Editing an antibody against Francisella ThiS

The target is the thiamine biosynthesis protein ThiS from Francisella: MRILFNEKELSFDNSLTITDLLKSQNFEYPCFAVMLNNSFIAKRSYSEVFLKNNDVVVTVQPMQGG

The starting binder is an antibody Fv: VH: EVQLQQSGAELVRPGASVKLSCKASGYNFIYRIIHWVKQTPVHGLEWIGAIRKAIDDIVYNQKFKGKATLTADISSTTAYMELRSLTSEDSAVYFCISQGYGTKTDYWGQGTTLTVSS VL: DIVMTQSPSSLAVSAGEKVTLSCKSSQSLLYSGNNKNYLAWYQQKPGLSPTLLIYWASTRASGVPDRFTGSGSGTDFTLTITSVQAEDLAVYYCKQGLKLYTFGGGTKLEIK

Predicted complex (target, then binder):
Amino acid sequence: MRILFNEKELSFDNSLTITDLLKSQNFEYPCFAVMLNNSFIAKRSYSEVFLKNNDVVVTVQPMQGG
Amino acid sequence: EVQLQQSGAELVRPGASVKLSCKASGYNFIYRIIHWVKQTPVHGLEWIGAIRKAIDDIVYNQKFKGKATLTADISSTTAYMELRSLTSEDSAVYFCISQGYGTKTDYWGQGTTLTVSS
Amino acid sequence: DIVMTQSPSSLAVSAGEKVTLSCKSSQSLLYSGNNKNYLAWYQQKPGLSPTLLIYWASTRASGVPDRFTGSGSGTDFTLTITSVQAEDLAVYYCKQGLKLYTFGGGTKLEIK
Repeated sequence: MRILFNEKELSFDNSLTITDLLKSQNFEYPCFAVMLNNSFIAKRSYSEVFLKNNDVVVTVQPMQGG
Repeated sequence: EVQLQQSGAELVRPGASVKLSCKASGYNFIYRIIHWVKQTPVHGLEWIGAIRKAIDDIVYNQKFKGKATLTADISSTTAYMELRSLTSEDSAVYFCISQGYGTKTDYWGQGTTLTVSS
Repeated sequence: DIVMTQSPSSLAVSAGEKVTLSCKSSQSLLYSGNNKNYLAWYQQKPGLSPTLLIYWASTRASGVPDRFTGSGSGTDFTLTITSVQAEDLAVYYCKQGLKLYTFGGGTKLEIK
């Protein structure tokens, strides 16, 4: 499975959730939302949303706390 | 490969308005934060504000509220800054900046020189 | 508002010397959520746009030579250039990114 995460191509052997993706990247930046293919994903759904091949994932960070 | 191409130098009279442009290339313009910065010899670099079109998020430095208006057009991948009621104090080089992820700023435009002269 | 103060405003040094540039903020730049100081250093060579040298106070941006070292925490930050080279002729700016964004006044470095 190949995805685009914050403009970087990543490859994984298995399906993973948004939670799994963020953990795998040791994401240390504050963010208040994730966009999956141009749609907002609420934090409560991160562990329930599985990524698909060619998904585009973008983290949305605060302008002031970034 | 993100590149920012800013509009050319401007010479304008006091009291007029000007709209500066910043055309981005590369992926995901809608998600990028575009900052605007003013540079003068006296004050150095001053942050004006930022815009992120994906969530219609616009933030201004209080000093520039009422002076600057930030907009963006997704279809042309272009950010704009309008400066109104120009005075000689608005004469400066203006930069746009495409912010990467985290706190760092990744890409600066080449700058646009604005001269306000009677 | 966070005020950023840089010193000295300018200096001239011989190639090969060590220089230390100061940046002080009126409030702590330490973000408790990730324990990072939201302080960056930029280099602006004559006639060019600024480029990022250091972020999170001490993390060197990609491609930045090892002679550039950022240090400090809280309100007091330092950019150190060991063995200054001719191409380091520039103005150096610090910037806080914790509450809005504020640049320091800059330090002009000349090489003699």

The site includes a hydrophobic patch on the target's strands (Met35, Val58, Val60), a loop carrying Glu28, Tyr29 and Pro30, and the tail from Gln61 to Gly66. The heavy chain covers the strands, the light chain meets the loop, and both touch the tail. Numbering runs sequentially along each chain rather than by an antibody convention. All structures and binding effects here are computed, not measured.

1. Heavy-chain R52Q replaces an arginine hydrogen-bonded to the backbone of target Gln61, and heavy-chain Y101F removes the hydroxyl from a ring lying against target Asn6, Glu7 and Val58. Does the antibody now bind more or less avidly? Less avidly, the prediction suggests. No reliable pose emerges, so losing the arginine's hydrogen bond is only a possible cause.

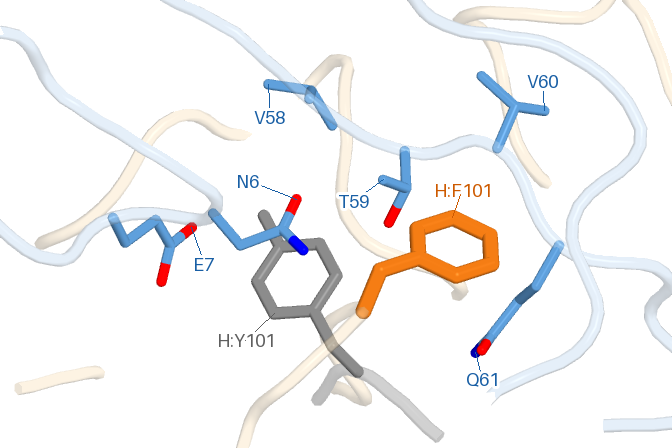
Heavy-chain Y101F is overlaid on the earlier pose, with the old side chain gray, the new one orange, and target residues including Asn6, Glu7 and Val58 blue. In every panel, a dashed line is a polar contact in that particular model; some don't hold up in repeat predictions, and the text doesn't count them.

2. Light-chain K36G removes a lysine that forms a salt bridge with target Glu28. Would this disrupt binding? Yes, predicted binding suffers. The variant cannot be placed with confidence, but glycine gives up the charge pair and may also loosen CDR-L1.

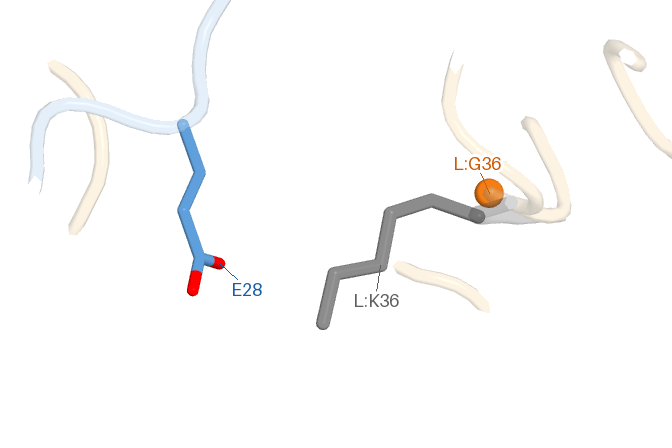
Light-chain K36G is overlaid on the earlier pose beside target Glu28.

3. Heavy-chain A54L enlarges an alanine with no consistent target contact, while light-chain N34I replaces an asparagine hydrogen-bonded to the backbone of target Glu28. Is binding enhanced? Yes, it is predicted to be. The pose shifts, with heavy-chain Leu54 reaching target Met35, Asn38 and Val58, and light-chain Ile34 resting against target Tyr29 and Pro30. Both plausibly bury more nonpolar surface, though their contributions cannot be separated. This variant becomes the working design.

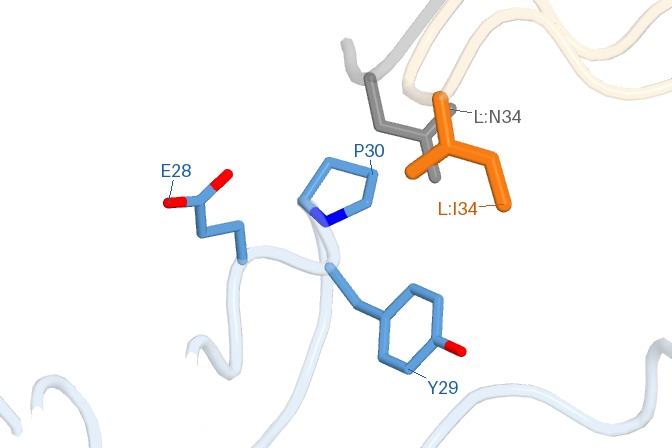
Light-chain N34I appears with target Glu28, Tyr29 and Pro30.

4. Heavy-chain A50Y changes an alanine nestled against target Met63. With it come light-chain K95Q, where lysine grazes target Gly65, and light-chain L98T, where the backbone hydrogen-bonds to target Gln64. Does the antibody bind more or less avidly? Far less avidly, by the computation, and without a trustworthy pose. Tyrosine may crowd the methionine's space, although either light-chain edit could share the blame.

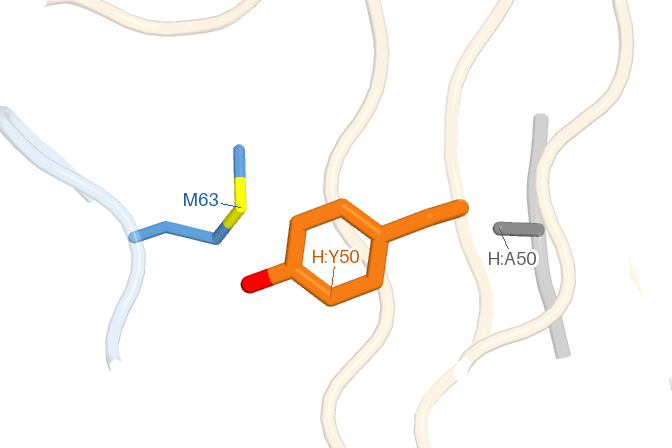
Heavy-chain A50Y appears beside target Met63.

5. Light-chain L98G alters the residue whose backbone bonds to target Gln64. Light-chain Y101E replaces a tyrosine that lies along target Met63 to Gly65 and hydrogen-bonds to the Gln64 backbone. Would the pair disrupt binding? Yes, modelled binding weakens. Neither new residue keeps a steady contact, the pose shifts, and light-chain Tyr31 and Tyr38 lose packing too. A flexible, charged glutamate probably cannot supply the ring's flat surface, and glycine may slacken the loop.

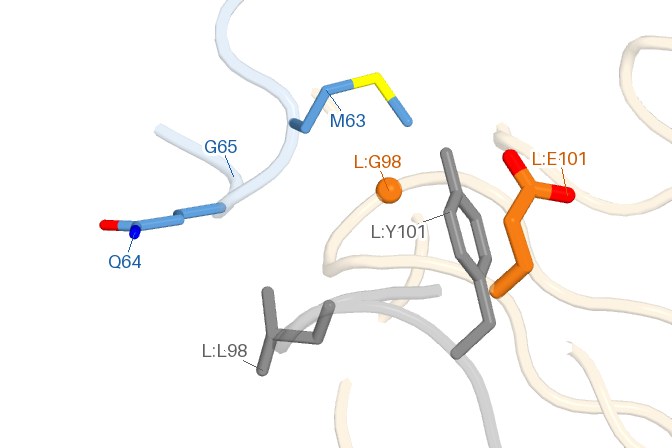
Light-chain Y101E and L98G appear with target Met63, Gln64 and Gly65.

6. Heavy-chain L54K replaces the leucine touching target Met35, Asn38 and Val58, and light-chain L39F enlarges a residue just brushing target Gly66. Is binding enhanced? No, it is predicted to be greatly diminished. With no dependable pose, the reason is conjecture: lysine would bring a charge to a largely nonpolar patch, and phenylalanine could distort the base of CDR-L1.

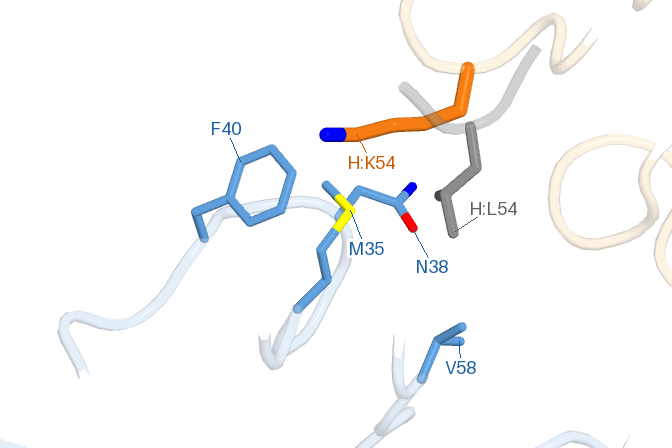
Heavy-chain L54K is overlaid on the earlier pose near target Met35, Asn38, Phe40 and Val58.

7. Heavy-chain R52Y replaces the arginine that bonds to the backbone of target Gln61 and leans on Met63. Light-chain Y31N takes a ring away from target Pro30. Does the antibody bind more or less avidly? Less avidly, in the model. It adopts a different pose, where heavy-chain Tyr52 hydrogen-bonds to the backbone of target Gly66 and light-chain Asn31 scarcely reaches target Gln61. The original side chains may help hold the antibody in register.

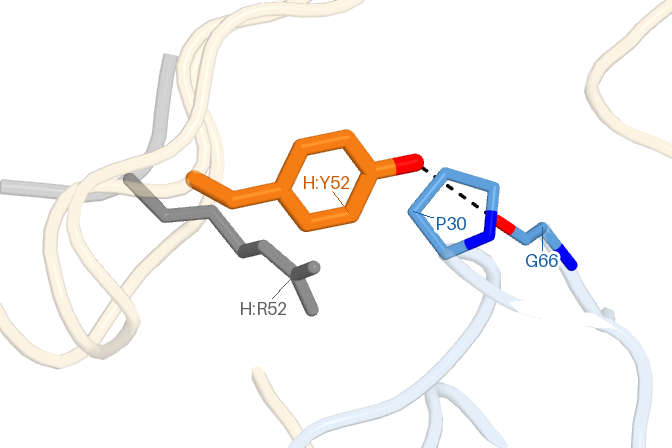
Heavy-chain R52Y appears with target Pro30 and Gly66, with the old binder overlaid on the new pose.

8. Light-chain L100F exchanges a leucine resting on target Met63 for an aromatic ring. Would it disrupt binding? Yes, binding is expected to weaken. The phenylalanine meets target Gln64 instead, and backbone hydrogen bonds vanish between light-chain Trp56 and target Gly66 and between light-chain Gly97 and target Gly65. The extra bulk seems to nudge the tail out of place.

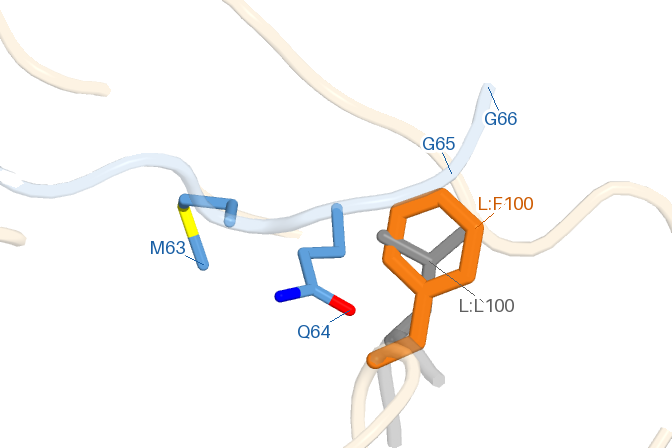
Light-chain L100F appears with target Met63 through Gly66.

9. Heavy-chain I30V shortens a residue in marginal contact with target Asn38, and light-chain Y101K replaces the tyrosine lining target Met63 to Gly65. Is binding enhanced? No, computed binding is diminished. The valine has no lasting contact, and the lysine hydrogen-bonds to the backbone of target Met63 without reproducing the ring's packing. Other hydrogen bonds to target Gln64 and Gly66 also go, suggesting a less securely seated tail.

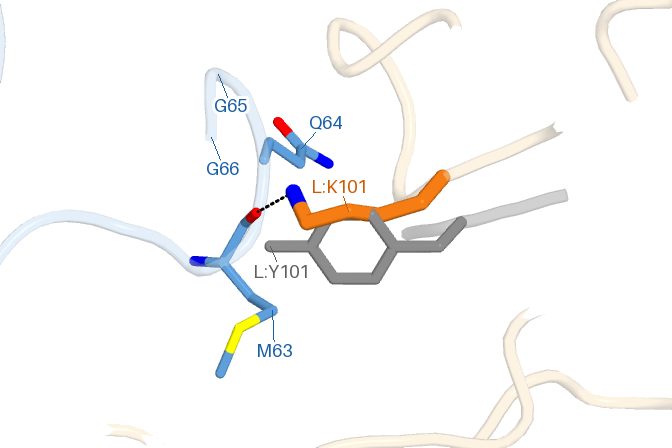
Light-chain Y101K appears with target Met63 through Gly66.

10. Heavy-chain R52Q removes the arginine contacting target Gln61 and Met63, while heavy-chain L54A trims the leucine on target Met35, Asn38 and Val58. Does the antibody bind more or less avidly? Less avidly, as modelled. The pose changes, leaving the glutamine without a stable partner and the alanine against target Phe40. Shorter side chains may leave CDR-H2 unable to hold both tail and strands.

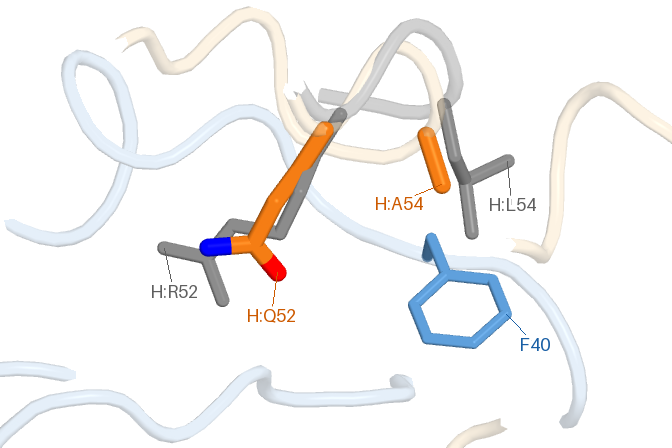
Heavy-chain L54A and R52Q appear with target Phe40, with the old binder overlaid on the new pose.

11. Heavy-chain K104E reverses the charge of a residue skimming target Gly65 and Gly66, and heavy-chain T105V changes one with no regular contact. Light-chain L98Y adds a ring where the backbone bonds to target Gln64. Would these edits disrupt binding? No, they enhance predicted binding. Heavy-chain Glu104 settles against target Tyr29 and hydrogen-bonds to it through both side chain and backbone, while light-chain Ile34 loses its packing there. The valine stays off the target, and the new tyrosine only grazes Gln64. The glutamate offers the most visible explanation, but no variant isolates it. All three edits join the working design.

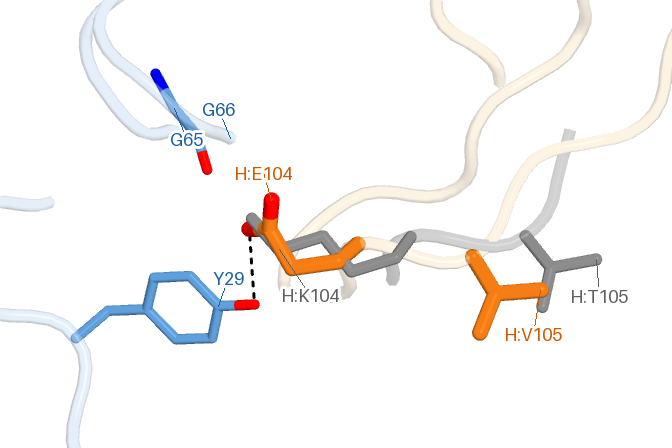
Heavy-chain K104E and T105V appear with target Tyr29, Gly65 and Gly66.

12. Heavy-chain I55L moves the branch point of a side chain touching target Val60. Is binding enhanced? No, the prediction shows it diminished. Leucine reaches target Met35 and Phe40 as well as Val60, but heavy-chain Tyr101 loses contact with target Thr59. These contacts do not clearly explain the decline.

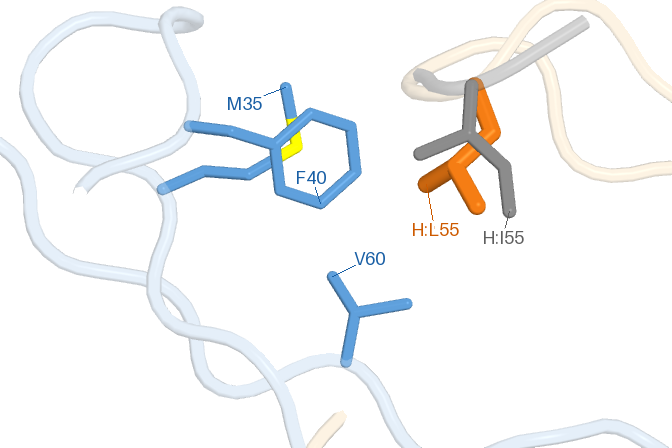
Heavy-chain I55L appears with target Met35, Phe40 and Val60.

13. Heavy-chain D57E lengthens an aspartate that has no persistent target contact in the working design. Does the antibody bind more or less avidly? More avidly, the computation suggests. The glutamate only just reaches target Met63, and light-chain Ile34 regains its packing on target Tyr29. Extra reach with the same charge may ease the fit, though such a faint contact explains little. The edit is carried forward.

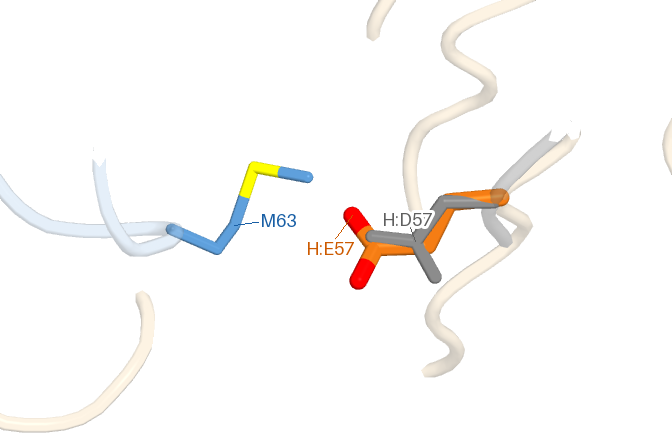
Heavy-chain D57E appears beside target Met63.

14. Heavy-chain E57L replaces that glutamate at the edge of target Met63. Light-chain Y38S removes a ring from target Gln64 and Gly65, and light-chain Y101H replaces the tyrosine that touches target Met63 and bonds to the Gln64 backbone. Would they disrupt binding? Yes, severely, according to the prediction, and no convincing pose remains. Losing both tyrosines probably strips support from the tail, though the leucine may contribute.

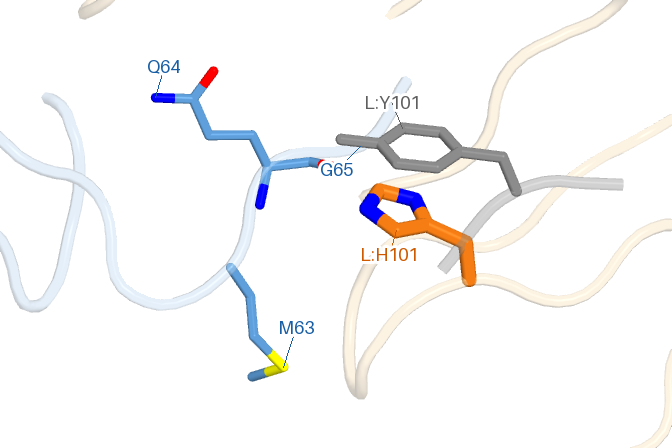
Light-chain Y101H appears with target Met63, Gln64 and Gly65.

15. Heavy-chain G102F puts a large side chain on a glycine whose backbone hydrogen-bonds to target Gln61. Is binding enhanced? No, modelled binding is sharply diminished. The phenylalanine lies against target Asn6 and Glu7, the hydrogen bond disappears, and light-chain Leu100 loses target Met63. Glycine's small size or backbone freedom likely lets CDR-H3 approach closely here.

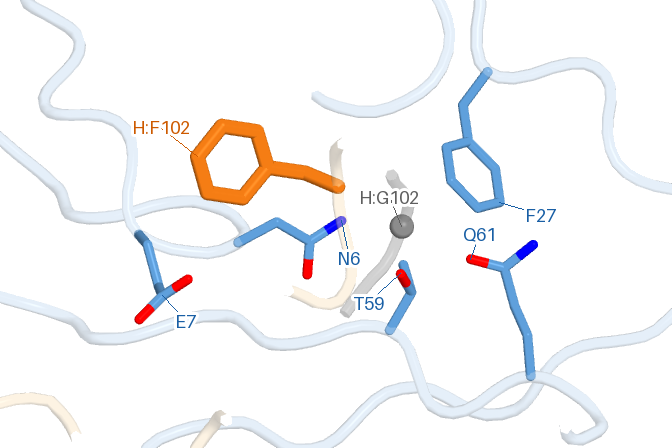
Heavy-chain G102F appears with target Asn6, Glu7, Phe27, Thr59 and Gln61.

The best design is the working design from trial 13, carrying heavy-chain A54L, D57E, K104E and T105V with light-chain N34I and L98Y. Its interface is modelled with confidence, and it is predicted to bind far better than the start: VH: EVQLQQSGAELVRPGASVKLSCKASGYNFIYRIIHWVKQTPVHGLEWIGAIRKLIDEIVYNQKFKGKATLTADISSTTAYMELRSLTSEDSAVYFCISQGYGTEVDYWGQGTTLTVSS VL: DIVMTQSPSSLAVSAGEKVTLSCKSSQSLLYSGINKNYLAWYQQKPGLSPTLLIYWASTRASGVPDRFTGSGSGTDFTLTITSVQAEDLAVYYCKQGYKLYTFGGGTKLEIK

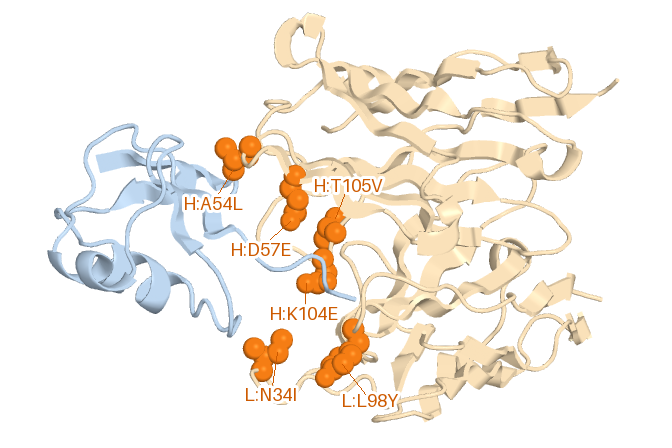
The final complex shows the target in pale blue, the binder in pale orange, and side chains that differ from the start as orange spheres.

The predictions favor a binder that fits the target's tail closely. Target Met63 is surrounded by heavy-chain Ile33, Ala50, Arg52 and Val59 and light-chain Leu100 and Tyr101. Tyrosines at light-chain positions 38 and 101 line the tail, while backbone hydrogen bonds from light-chain Leu39, Ala40, Trp56 and Gly97 secure its final glycines. Target Gln61 is best served by a long arginine at heavy-chain 52 and a glycine at heavy-chain 102.

On the strands, the predictions favor aliphatic side chains, heavy-chain Leu54 and Ile55, alongside the rings of heavy-chain Tyr31 and Tyr101, with heavy-chain Arg32 pairing with nearby target Glu7. Target Tyr29 and Pro30 suit nonpolar packing from light-chain Tyr31, Ile34 and Trp56, plus a hydrogen-bond partner such as heavy-chain Glu104. Light-chain Lys36 looks worth keeping, although its salt bridge is not among the final contacts.

The clearest things to avoid are aromatic bulk at heavy-chain 102 or light-chain 100, and even the modest swap to leucine at heavy-chain 55. Combined edits also caution against a charge at heavy-chain 54, a large residue at heavy-chain 50, and replacing heavy-chain Arg52 or the tyrosines that line the tail.